Student: Which surface of the target does the binder cover? The target is a DUF4142 domain-containing protein from Nonomuraea: MRRSHLSLLLAAVAAAATAGCGGGVTDSSASSEASSSASAPAGHASGQDRAWMRQLHLGGLAELHAAKLAQDKGSQDVKALGDTLVKDHGTLDEQLVRTAERHGVRLPTGLSTAQQKEAVALEKAGHARFDRRFVKEMAQSHKRAISSTKREIKKGSAPEIVSLAKSTLPSLEHHLAMLREADGS
The binder is a nanobody, and this is its starting sequence: QVQLVESGGGSVQAGGSLRLSCVASGDTLSSYVFGWFRQAPGKEREGVAALFRLIGIAYYADSVKGRFTVSLDNAKNTVYLQMNSLKPEDTALYYCAAADSLDVDSLSPSNYDYWGQGTQVTVSA

Predicted starting complex, target first:
Amino acid sequence: MRRSHLSLLLAAVAAAATAGCGGGVTDSSASSEASSSASAPAGHASGQDRAWMRQLHLGGLAELHAAKLAQDKGSQDVKALGDTLVKDHGTLDEQLVRTAERHGVRLPTGLSTAQQKEAVALEKAGHARFDRRFVKEMAQSHKRAISSTKREIKKGSAPEIVSLAKSTLPSLEHHLAMLREADGS
Amino acid sequence: QVQLVESGGGSVQAGGSLRLSCVASGDTLSSYVFGWFRQAPGKEREGVAALFRLIGIAYYADSVKGRFTVSLDNAKNTVYLQMNSLKPEDTALYYCAAADSLDVDSLSPSNYDYWGQGTQVTVSA
Repeated sequence: MRRSHLSLLLAAVAAAATAGCGGGVTDSSASSEASSSASAPAGHASGQDRAWMRQLHLGGLAELHAAKLAQDKGSQDVKALGDTLVKDHGTLDEQLVRTAERHGVRLPTGLSTAQQKEAVALEKAGHARFDRRFVKEMAQSHKRAISSTKREIKKGSAPEIVSLAKSTLPSLEHHLAMLREADGS
Repeated sequence: QVQLVESGGGSVQAGGSLRLSCVASGDTLSSYVFGWFRQAPGKEREGVAALFRLIGIAYYADSVKGRFTVSLDNAKNTVYLQMNSLKPEDTALYYCAAADSLDVDSLSPSNYDYWGQGTQVTVSA
């Protein structure tokens, strides 16, 4: 049996933890704490903004499910990928949900039919196949999320939602780089 | 096949609290989502809360957000609904449900495969 040894260099590169490109615009910092539940303006989100938020949440649910499976069934390196994805996507999803609530955007509350089939297939995969399937599926989902997020940055309307997309993109790109490195091993 | 049995219903004054329990038995590991639903007299059954078993994410109806909390005790195969700050509008027959599929609108009753018999909650003004 061939063991996949993933060189997970978690260099403690002090990633410039600027929590967003271009200082996210500080635009919403003055009001964000006070308006989390009470007076967020509803209905400013365009169709593009709403579609992006729904797609990002839907993808995030599937990725969290897969990452939880990886924490249990993955090899040592794939378990570490799972840990990173659970942490980072959990944080991102919290921000996404709060932003959606402020803008009156209803998010999906379950996986699509296609995502469910992938989740079941991954759960049923034997240990030898699990790692390869996980890495490939997560890389594909991140490619789709990156493409969708770039479209939101370019074509989105609501400043707060576009700002969220700008701050999200670096994390997605980082995850894809990690997954491509794991796939190349 | 999953069997679901609710308990913990009763009568309470407005502003009070109740905790509903739902004991699951049978092939419970095949269930991906647990839900709480309610039906008031003359109304359609509506979603209250849902919990994804593996992911651990919960969803709530807007009318109960901040007041109700769903949780799962895997060791006891028991799903809970903690209901705080109860209002007369919360009066209903409350049902526990489970779905074998992740492909659900988790607050839609039509997407659930297994159902309990219900427990009555009555909130007086």

Tutor: It covers a helical face plus a neighbouring loop. On the target, His57, Leu61, Leu64, His65, Lys68 and Leu69 form a mostly greasy helical strip, Glu101 and Glu123 add negative charge, and Thr109, Gly110 and Leu111 lie in the loop. The nanobody's CDR2 leans on the strip, its CDR3 reaches the loop, and Tyr32 in CDR1 hydrogen-bonds to Glu123. Residues are numbered straight along each chain. Structures and binding effects alike come from a prediction model's view of the interface; nothing here is measured.

Student: Take a variant with methionine in place of Tyr59 in CDR2, and aspartate in place of Leu102 and alanine in place of Ser106 in CDR3. Does it raise, lower or preserve binding?

Tutor: It is predicted to lower it, so the starting design stays. Tyr59 hydrogen-bonds to the target's His57, Leu102 packs against His65 and Leu111, and Ser106 hydrogen-bonds to Thr109 through both backbone and side chain. The variant's own pose is too uncertain to read. Alanine has no hydroxyl to bond Thr109, which may contribute, but the three mutations can't be separated.

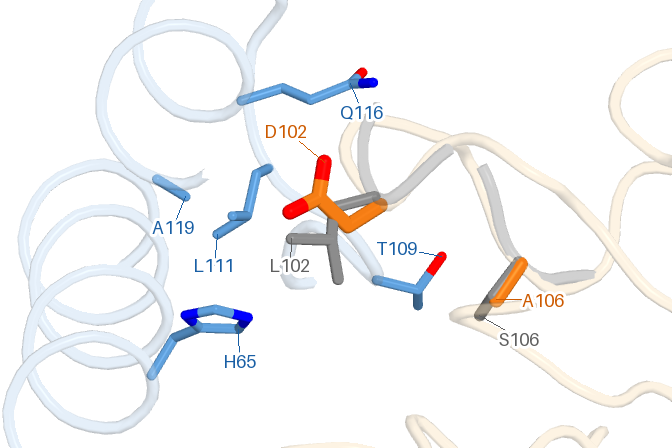
Aspartate in place of Leu102 and alanine in place of Ser106, laid onto the earlier pose near the target's His65, Thr109 and Leu111; old side chains are gray, new ones orange and target residues blue. These views use one predicted model apiece and draw its polar contacts as dashes; the text counts only contacts that most of the models share.

Student: Would we improve our hit by swapping the best design so far for a variant with valine in place of Ile55 in CDR2, and aspartate in place of Ser101 and asparagine in place of Ser106 in CDR3?

Tutor: No, a predicted setback, and none of it is kept. Ile55 packs on the target's Leu64 and His65, while Ser101 only grazes Gln116. Ser106 is again the residue bonded to Thr109. Asparagine is bulkier than serine and may fit poorly there, though the model gives no dependable pose to check.

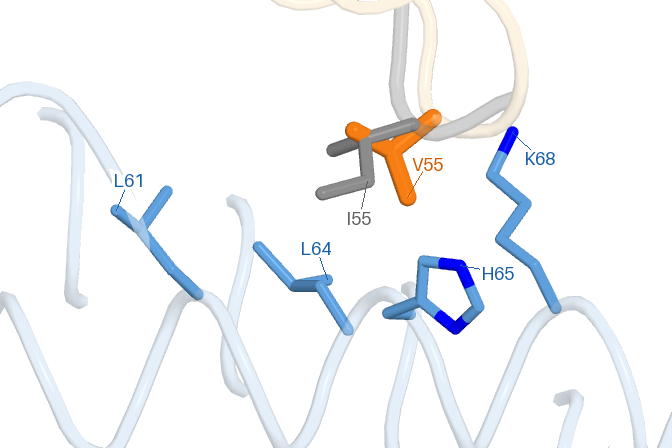
Valine in place of Ile55, laid onto the earlier pose beside the target's Leu61, Leu64, His65 and Lys68.

Student: How would you describe the impact of leucine in place of Val104 together with threonine in place of Ser106, both in CDR3?

Tutor: Negative, most likely: the variant is predicted to bind worse and is dropped. Val104 has only slight contact with the target's Thr109, Gly110 and Leu111, and Ser106 holds Thr109. Both mutations are chemically mild, since leucine stays greasy and threonine keeps a hydroxyl. The contacts don't explain the loss.

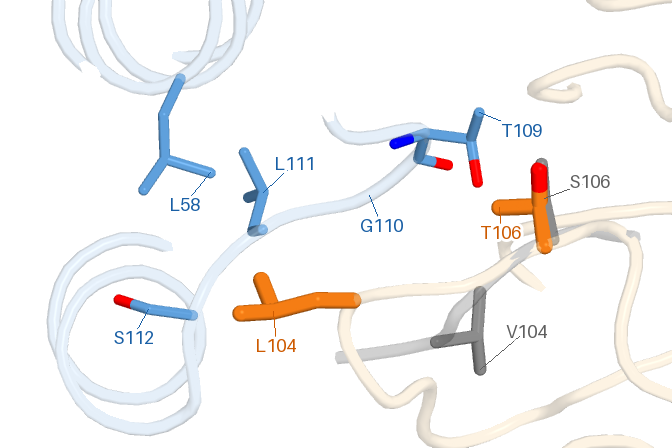
Leucine in place of Val104 and threonine in place of Ser106, laid onto the earlier pose near the target's Thr109, Gly110 and Leu111.

Student: Next, phenylalanine in place of Leu54 in CDR2, with phenylalanine in place of Leu102 and glycine in place of Ser106 in CDR3. Is binding raised, lowered or preserved?

Tutor: Lowered, by prediction, so the starting design still stands. Leu54 packs on the target's His65, Lys68 and Leu69, and Leu102 on His65 and Leu111. Glycine has no side chain, so the one that bonded Thr109 is gone; that is a plausible part of the loss. The two larger aromatic rings may matter too, and nothing here separates them.

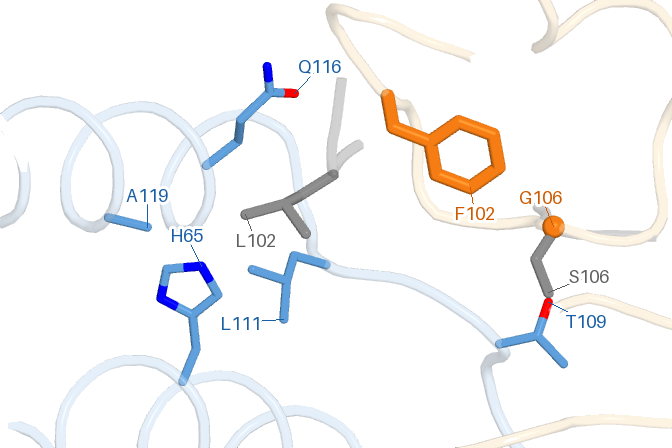
Phenylalanine in place of Leu102 and glycine in place of Ser106, laid onto the earlier pose near the target's His65, Thr109 and Leu111.

Student: Now three neighbours in CDR3: leucine in place of Asp100, serine in place of Leu102 and tyrosine in place of Asp103. Would this variant be an improvement on the best design so far?

Tutor: Yes, a predicted improvement, and all three mutations carry forward. Asp100 had no steady contact; Leu100 packs on the target's Val120, and its backbone bonds Gln116. Tyr103 pairs backbone to backbone with Leu111, a bond Leu102 used to make, while Ser102 touches the target only lightly. The pose also shifts: Ser30 now bonds Glu123, Tyr32 lets go of it, and Tyr59 loses its packing on His57 and Leu61. Trading a charge for a greasy side chain beside Val120 probably helps, but the credit belongs to the group.

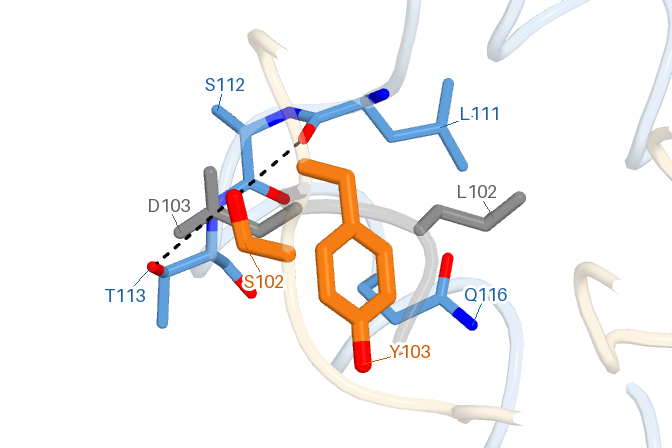
Serine in place of Leu102 and tyrosine in place of Asp103, with the old binder laid onto the new pose, near the target's Leu111, Ser112, Thr113 and Gln116.

Student: What is the likely impact of arginine in place of Ser30 and asparagine in place of Ser31, both in CDR1, plus asparagine in place of Leu100 in CDR3?

Tutor: Negative, most likely; predicted binding worsens and the mutations are discarded. Ser30 and Ser31 both hydrogen-bond to the target's Glu123, and Ser31's backbone also reaches Gln116. Leu100 packs on Val120, where polar asparagine is a poorer match for a greasy neighbour. That may be one cause among several, as no firm pose emerges.

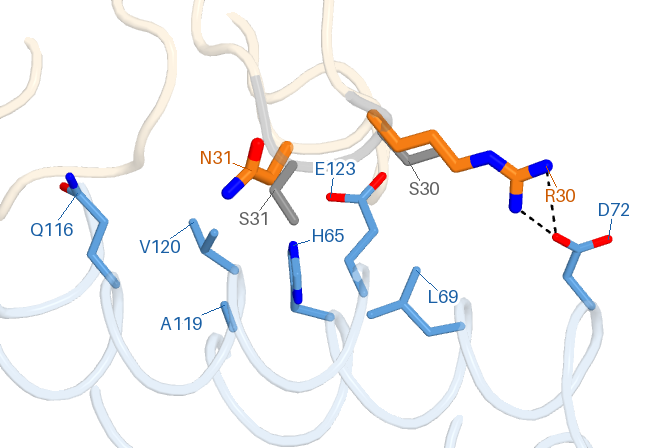
Arginine in place of Ser30 and asparagine in place of Ser31, near the target's His65, Gln116 and Glu123.

Student: Consider asparagine in place of Leu100 again, now with serine in place of Tyr103 and alanine in place of Val104, all in CDR3. Does binding go up, down or stay level?

Tutor: Down, and by a large margin in the predictions, so nothing is carried over. Leu100 packs on the target's Val120, Tyr103 pairs with the backbone of Leu111, and Val104 bonds Thr109 through its backbone while packing on Ser112. All three replacements offer less greasy surface, a likely weakness, but their shares can't be told apart.

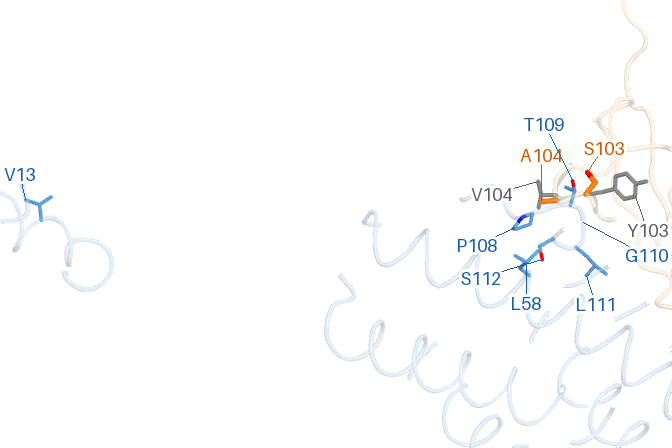
Serine in place of Tyr103 and alanine in place of Val104, near the target's Thr109, Leu111 and Ser112.

Student: Would it improve our hit to put arginine in place of Tyr32 in CDR1 and threonine in place of Ser106 in CDR3?

Tutor: Yes, a large predicted improvement, and both mutations are kept. Tyr32 had no steady contact in the shifted pose; Arg32 forms a salt bridge with the target's Glu123, a natural match of opposite charges that probably helps. Thr106 still bonds Thr109 through backbone and side chain. The pose moves again: Ser30 releases Glu123, Ile57 packs on Leu61, Tyr59 regains His57 and Tyr103 bonds His65. Threonine at 106 sat in a losing pair earlier, so its effect seems to depend on its surroundings.

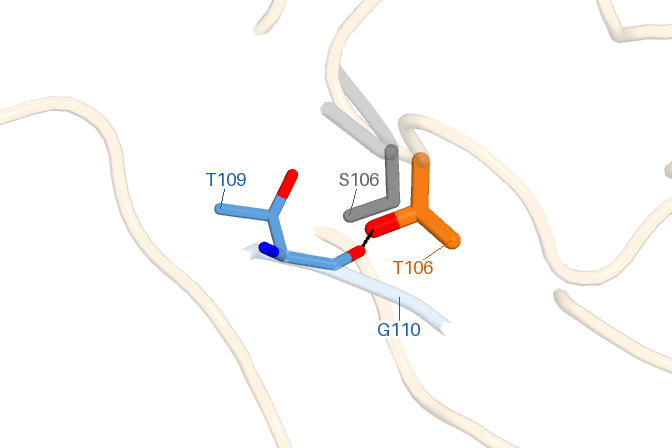
Threonine in place of Ser106, beside the target's Thr109 and Gly110.

Student: How would you describe the impact of tyrosine in place of Phe52 in CDR2, with aspartate in place of Tyr103 and threonine in place of Leu107 in CDR3?

Tutor: Strongly negative, most likely, by the model's estimate; the best design so far is unchanged. Phe52 packs on the target's Gly110, and Leu107 barely meets Thr109. Tyr103 does far more: it packs on His65 and Leu111, and bonds His65, Glu123, Leu111 and Gln116. Aspartate has no aromatic ring to fill that space, which may be a large part of the drop.

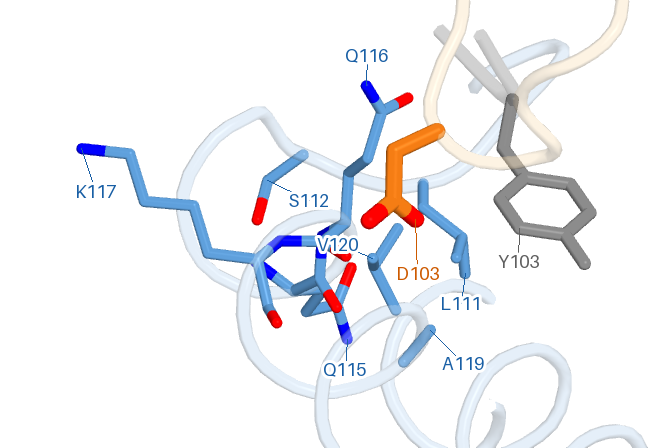
Aspartate in place of Tyr103, laid onto the earlier pose near the target's Leu111, Gln116 and Val120.

Student: Next, threonine in place of Arg53 in CDR2, with leucine in place of Val104 and glutamate in place of Ser110 in CDR3. Is binding raised, lowered or preserved?

Tutor: Lowered, and heavily, according to the predictions; none of the three stays. Only Val104 has a steady contact, packing on the target's Gln116. Arg53 and Ser110 have none, so the contacts don't account for so large a fall.

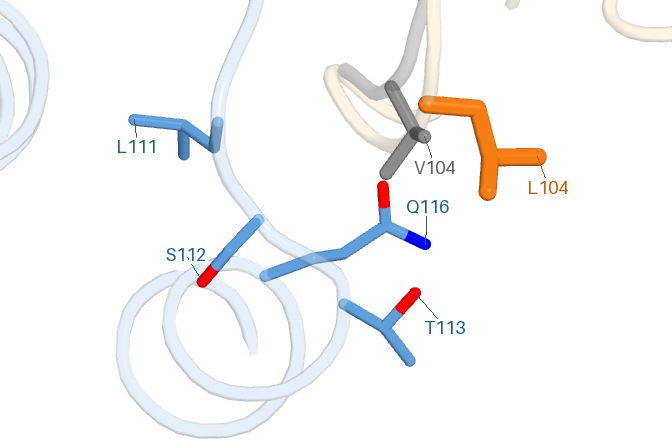
Leucine in place of Val104, laid onto the earlier pose near the target's Leu111, Ser112 and Gln116.

Student: And if Ser110 is left alone, with just threonine in place of Arg53 and leucine in place of Val104? Would that variant be a better hit?

Tutor: No, again a large predicted setback, and the pair is not adopted. So glutamate at 110 isn't needed for the collapse. What remains is the loss of Arg53's positive charge, the change at Val104, or both together. Arg53 doesn't steadily touch the target, so the cause stays open.

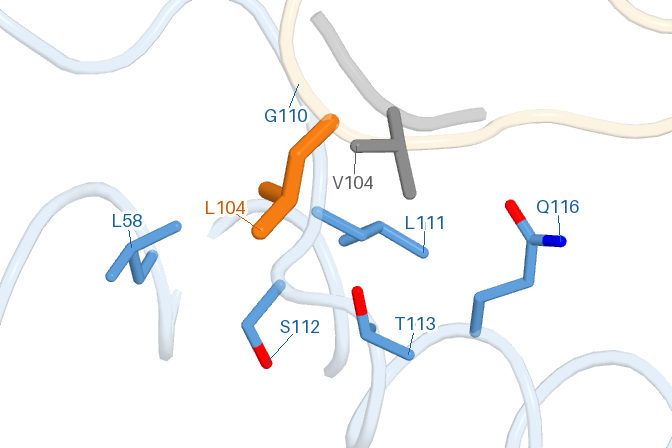
Leucine in place of Val104 in the two-mutation variant, laid onto the earlier pose near the target's Gly110, Ser112 and Gln116.

Student: What impact would you expect from phenylalanine in place of Leu29 in CDR1, isoleucine in place of Phe52 in CDR2 and leucine in place of Val104 in CDR3?

Tutor: Positive, most likely: binding is predicted to improve, and all three mutations carry forward. Residue 29 has no steady contact before or after, and Ile52 gives up Phe52's packing on the target's Gly110. Leu104 keeps Gln116 and adds Ser112, perhaps because leucine is larger than valine. The gain belongs to the trio, but leucine at 104 is evidently tolerated here, which throws more suspicion on threonine at 53 in the previous pair.

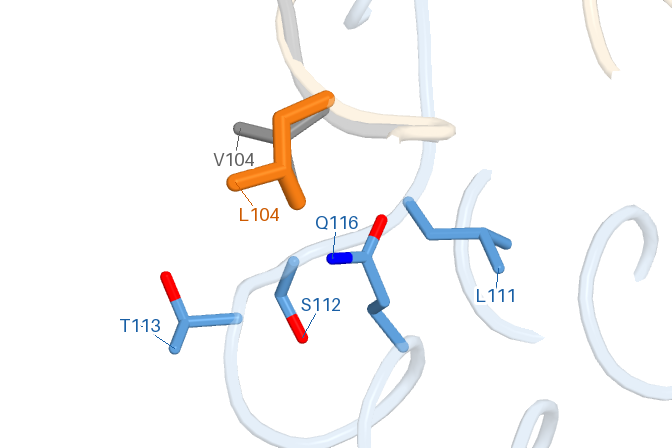
Leucine in place of Val104, near the target's Leu111, Ser112, Thr113 and Gln116.

Student: Take threonine in place of Val33 and methionine in place of Phe34, both in CDR1, plus aspartate in place of Ala99 in CDR3. Does binding rise, fall or hold?

Tutor: It is predicted to hold about level, so the best design so far keeps its place and these mutations are not carried on. None of the three positions steadily touches the target before or after, which fits the flat result.

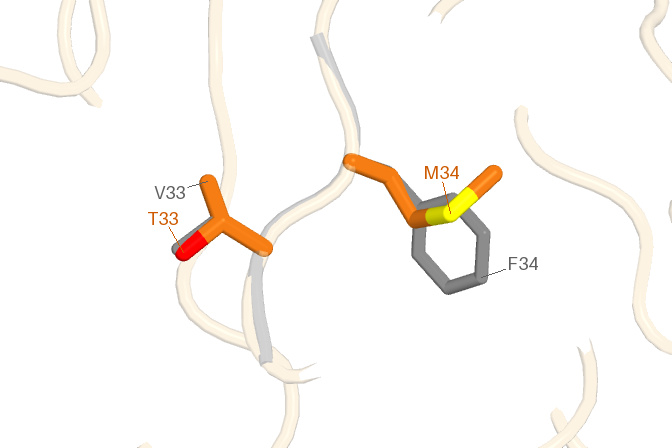
Threonine in place of Val33 and methionine in place of Phe34, with the old binder laid onto the new pose and no target residue close enough to draw.

Student: Would glycine in place of Ile55 in CDR2 with lysine in place of Tyr103 in CDR3 give us a better hit?

Tutor: No, a severe setback in the predictions, and both are rejected. Ile55 packs on the target's Leu64, His65 and Lys68, and Tyr103 is the many-handed contact with His65, Leu111, Gln116 and Glu123. Glycine leaves no side chain to cover the greasy strip, and that probably hurts, though lysine's share is unknown.

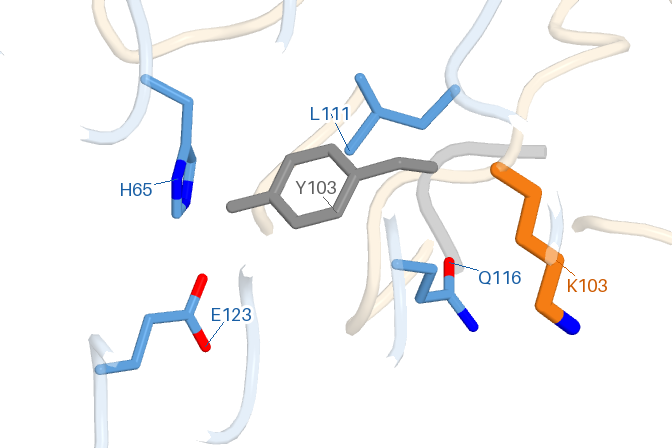
Lysine in place of Tyr103, laid onto the earlier pose near the target's His65, Leu111, Gln116 and Glu123.

Student: How about threonine in place of Val33 in CDR1, threonine in place of Arg53 in CDR2 and glutamate in place of Ser110 in CDR3?

Tutor: Strongly negative, most likely, in the model's view, and the best design so far stands. None of these residues steadily contacts the target, so contacts offer no explanation. Threonine at 33 was harmless in the level variant, and threonine at 53 has now been present in three heavy losses. That makes position 53 the leading suspect, without proving it.

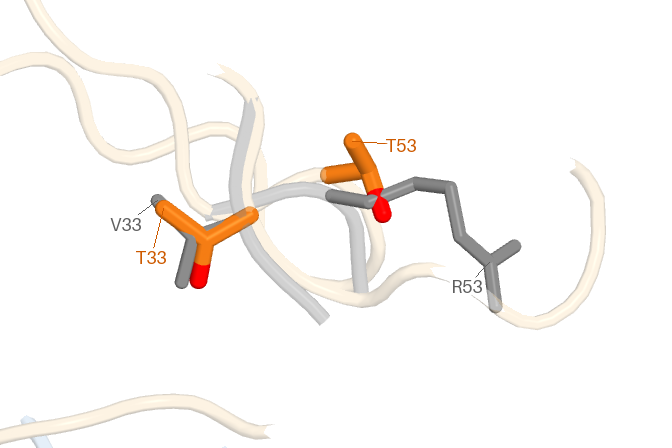
Threonine in place of Val33 and threonine in place of Arg53, laid onto the earlier pose with no target residue close enough to draw.

Student: So which design comes out on top?

Tutor: The one with phenylalanine at 29, isoleucine at 52 and leucine at 104, built on the two earlier improvements. It is predicted to bind far better than the start: QVQLVESGGGSVQAGGSLRLSCVASGDTFSSRVFGWFRQAPGKEREGVAALIRLIGIAYYADSVKGRFTVSLDNAKNTVYLQMNSLKPEDTALYYCAAALSSYLDTLSPSNYDYWGQGTQVTVSA

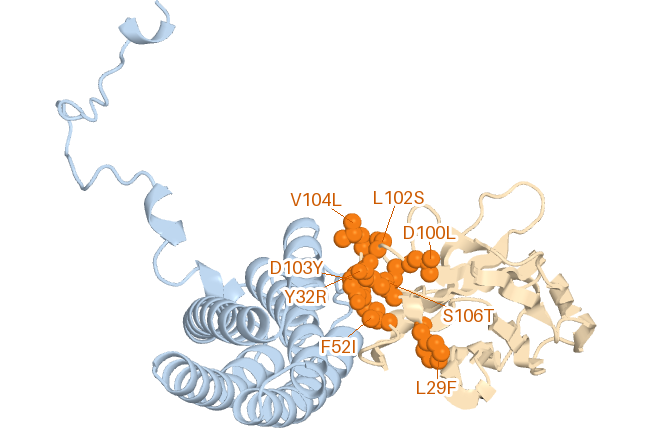
The whole complex, with the target pale blue, the binder pale orange and the side chains that differ from the start shown as orange spheres.

Student: What does this target want from a binder?

Tutor: The predictions favor a greasy CDR2 against the helical strip: Leu54, Ile55 and Ile57 cover the target's Leu61, Leu64, His65, Lys68 and Leu69, while Tyr59 bonds His57. Keep Ile55 large, since variants with valine or glycine there both lost, though in company. Position 52 seems flexible, as isoleucine lost its contact within a winning trio.

They also favor positive charge facing Glu123, as with Arg32, and negative charge facing Arg106, where Asp62 forms a salt bridge. In CDR3, Tyr103 is the hub: serine, aspartate and lysine there all came with heavy losses. Leucine suits 104 in the best design, beside Ser112 and Gln116. At 106, choose a small side chain with a hydroxyl to bond Thr109; alanine, asparagine and glycine all appeared in losing variants, and threonine won only in the later setting.

Finally, leave Arg53 alone, even though its role is unexplained. Most mutations were tested in groups, so treat these as leads to test one at a time.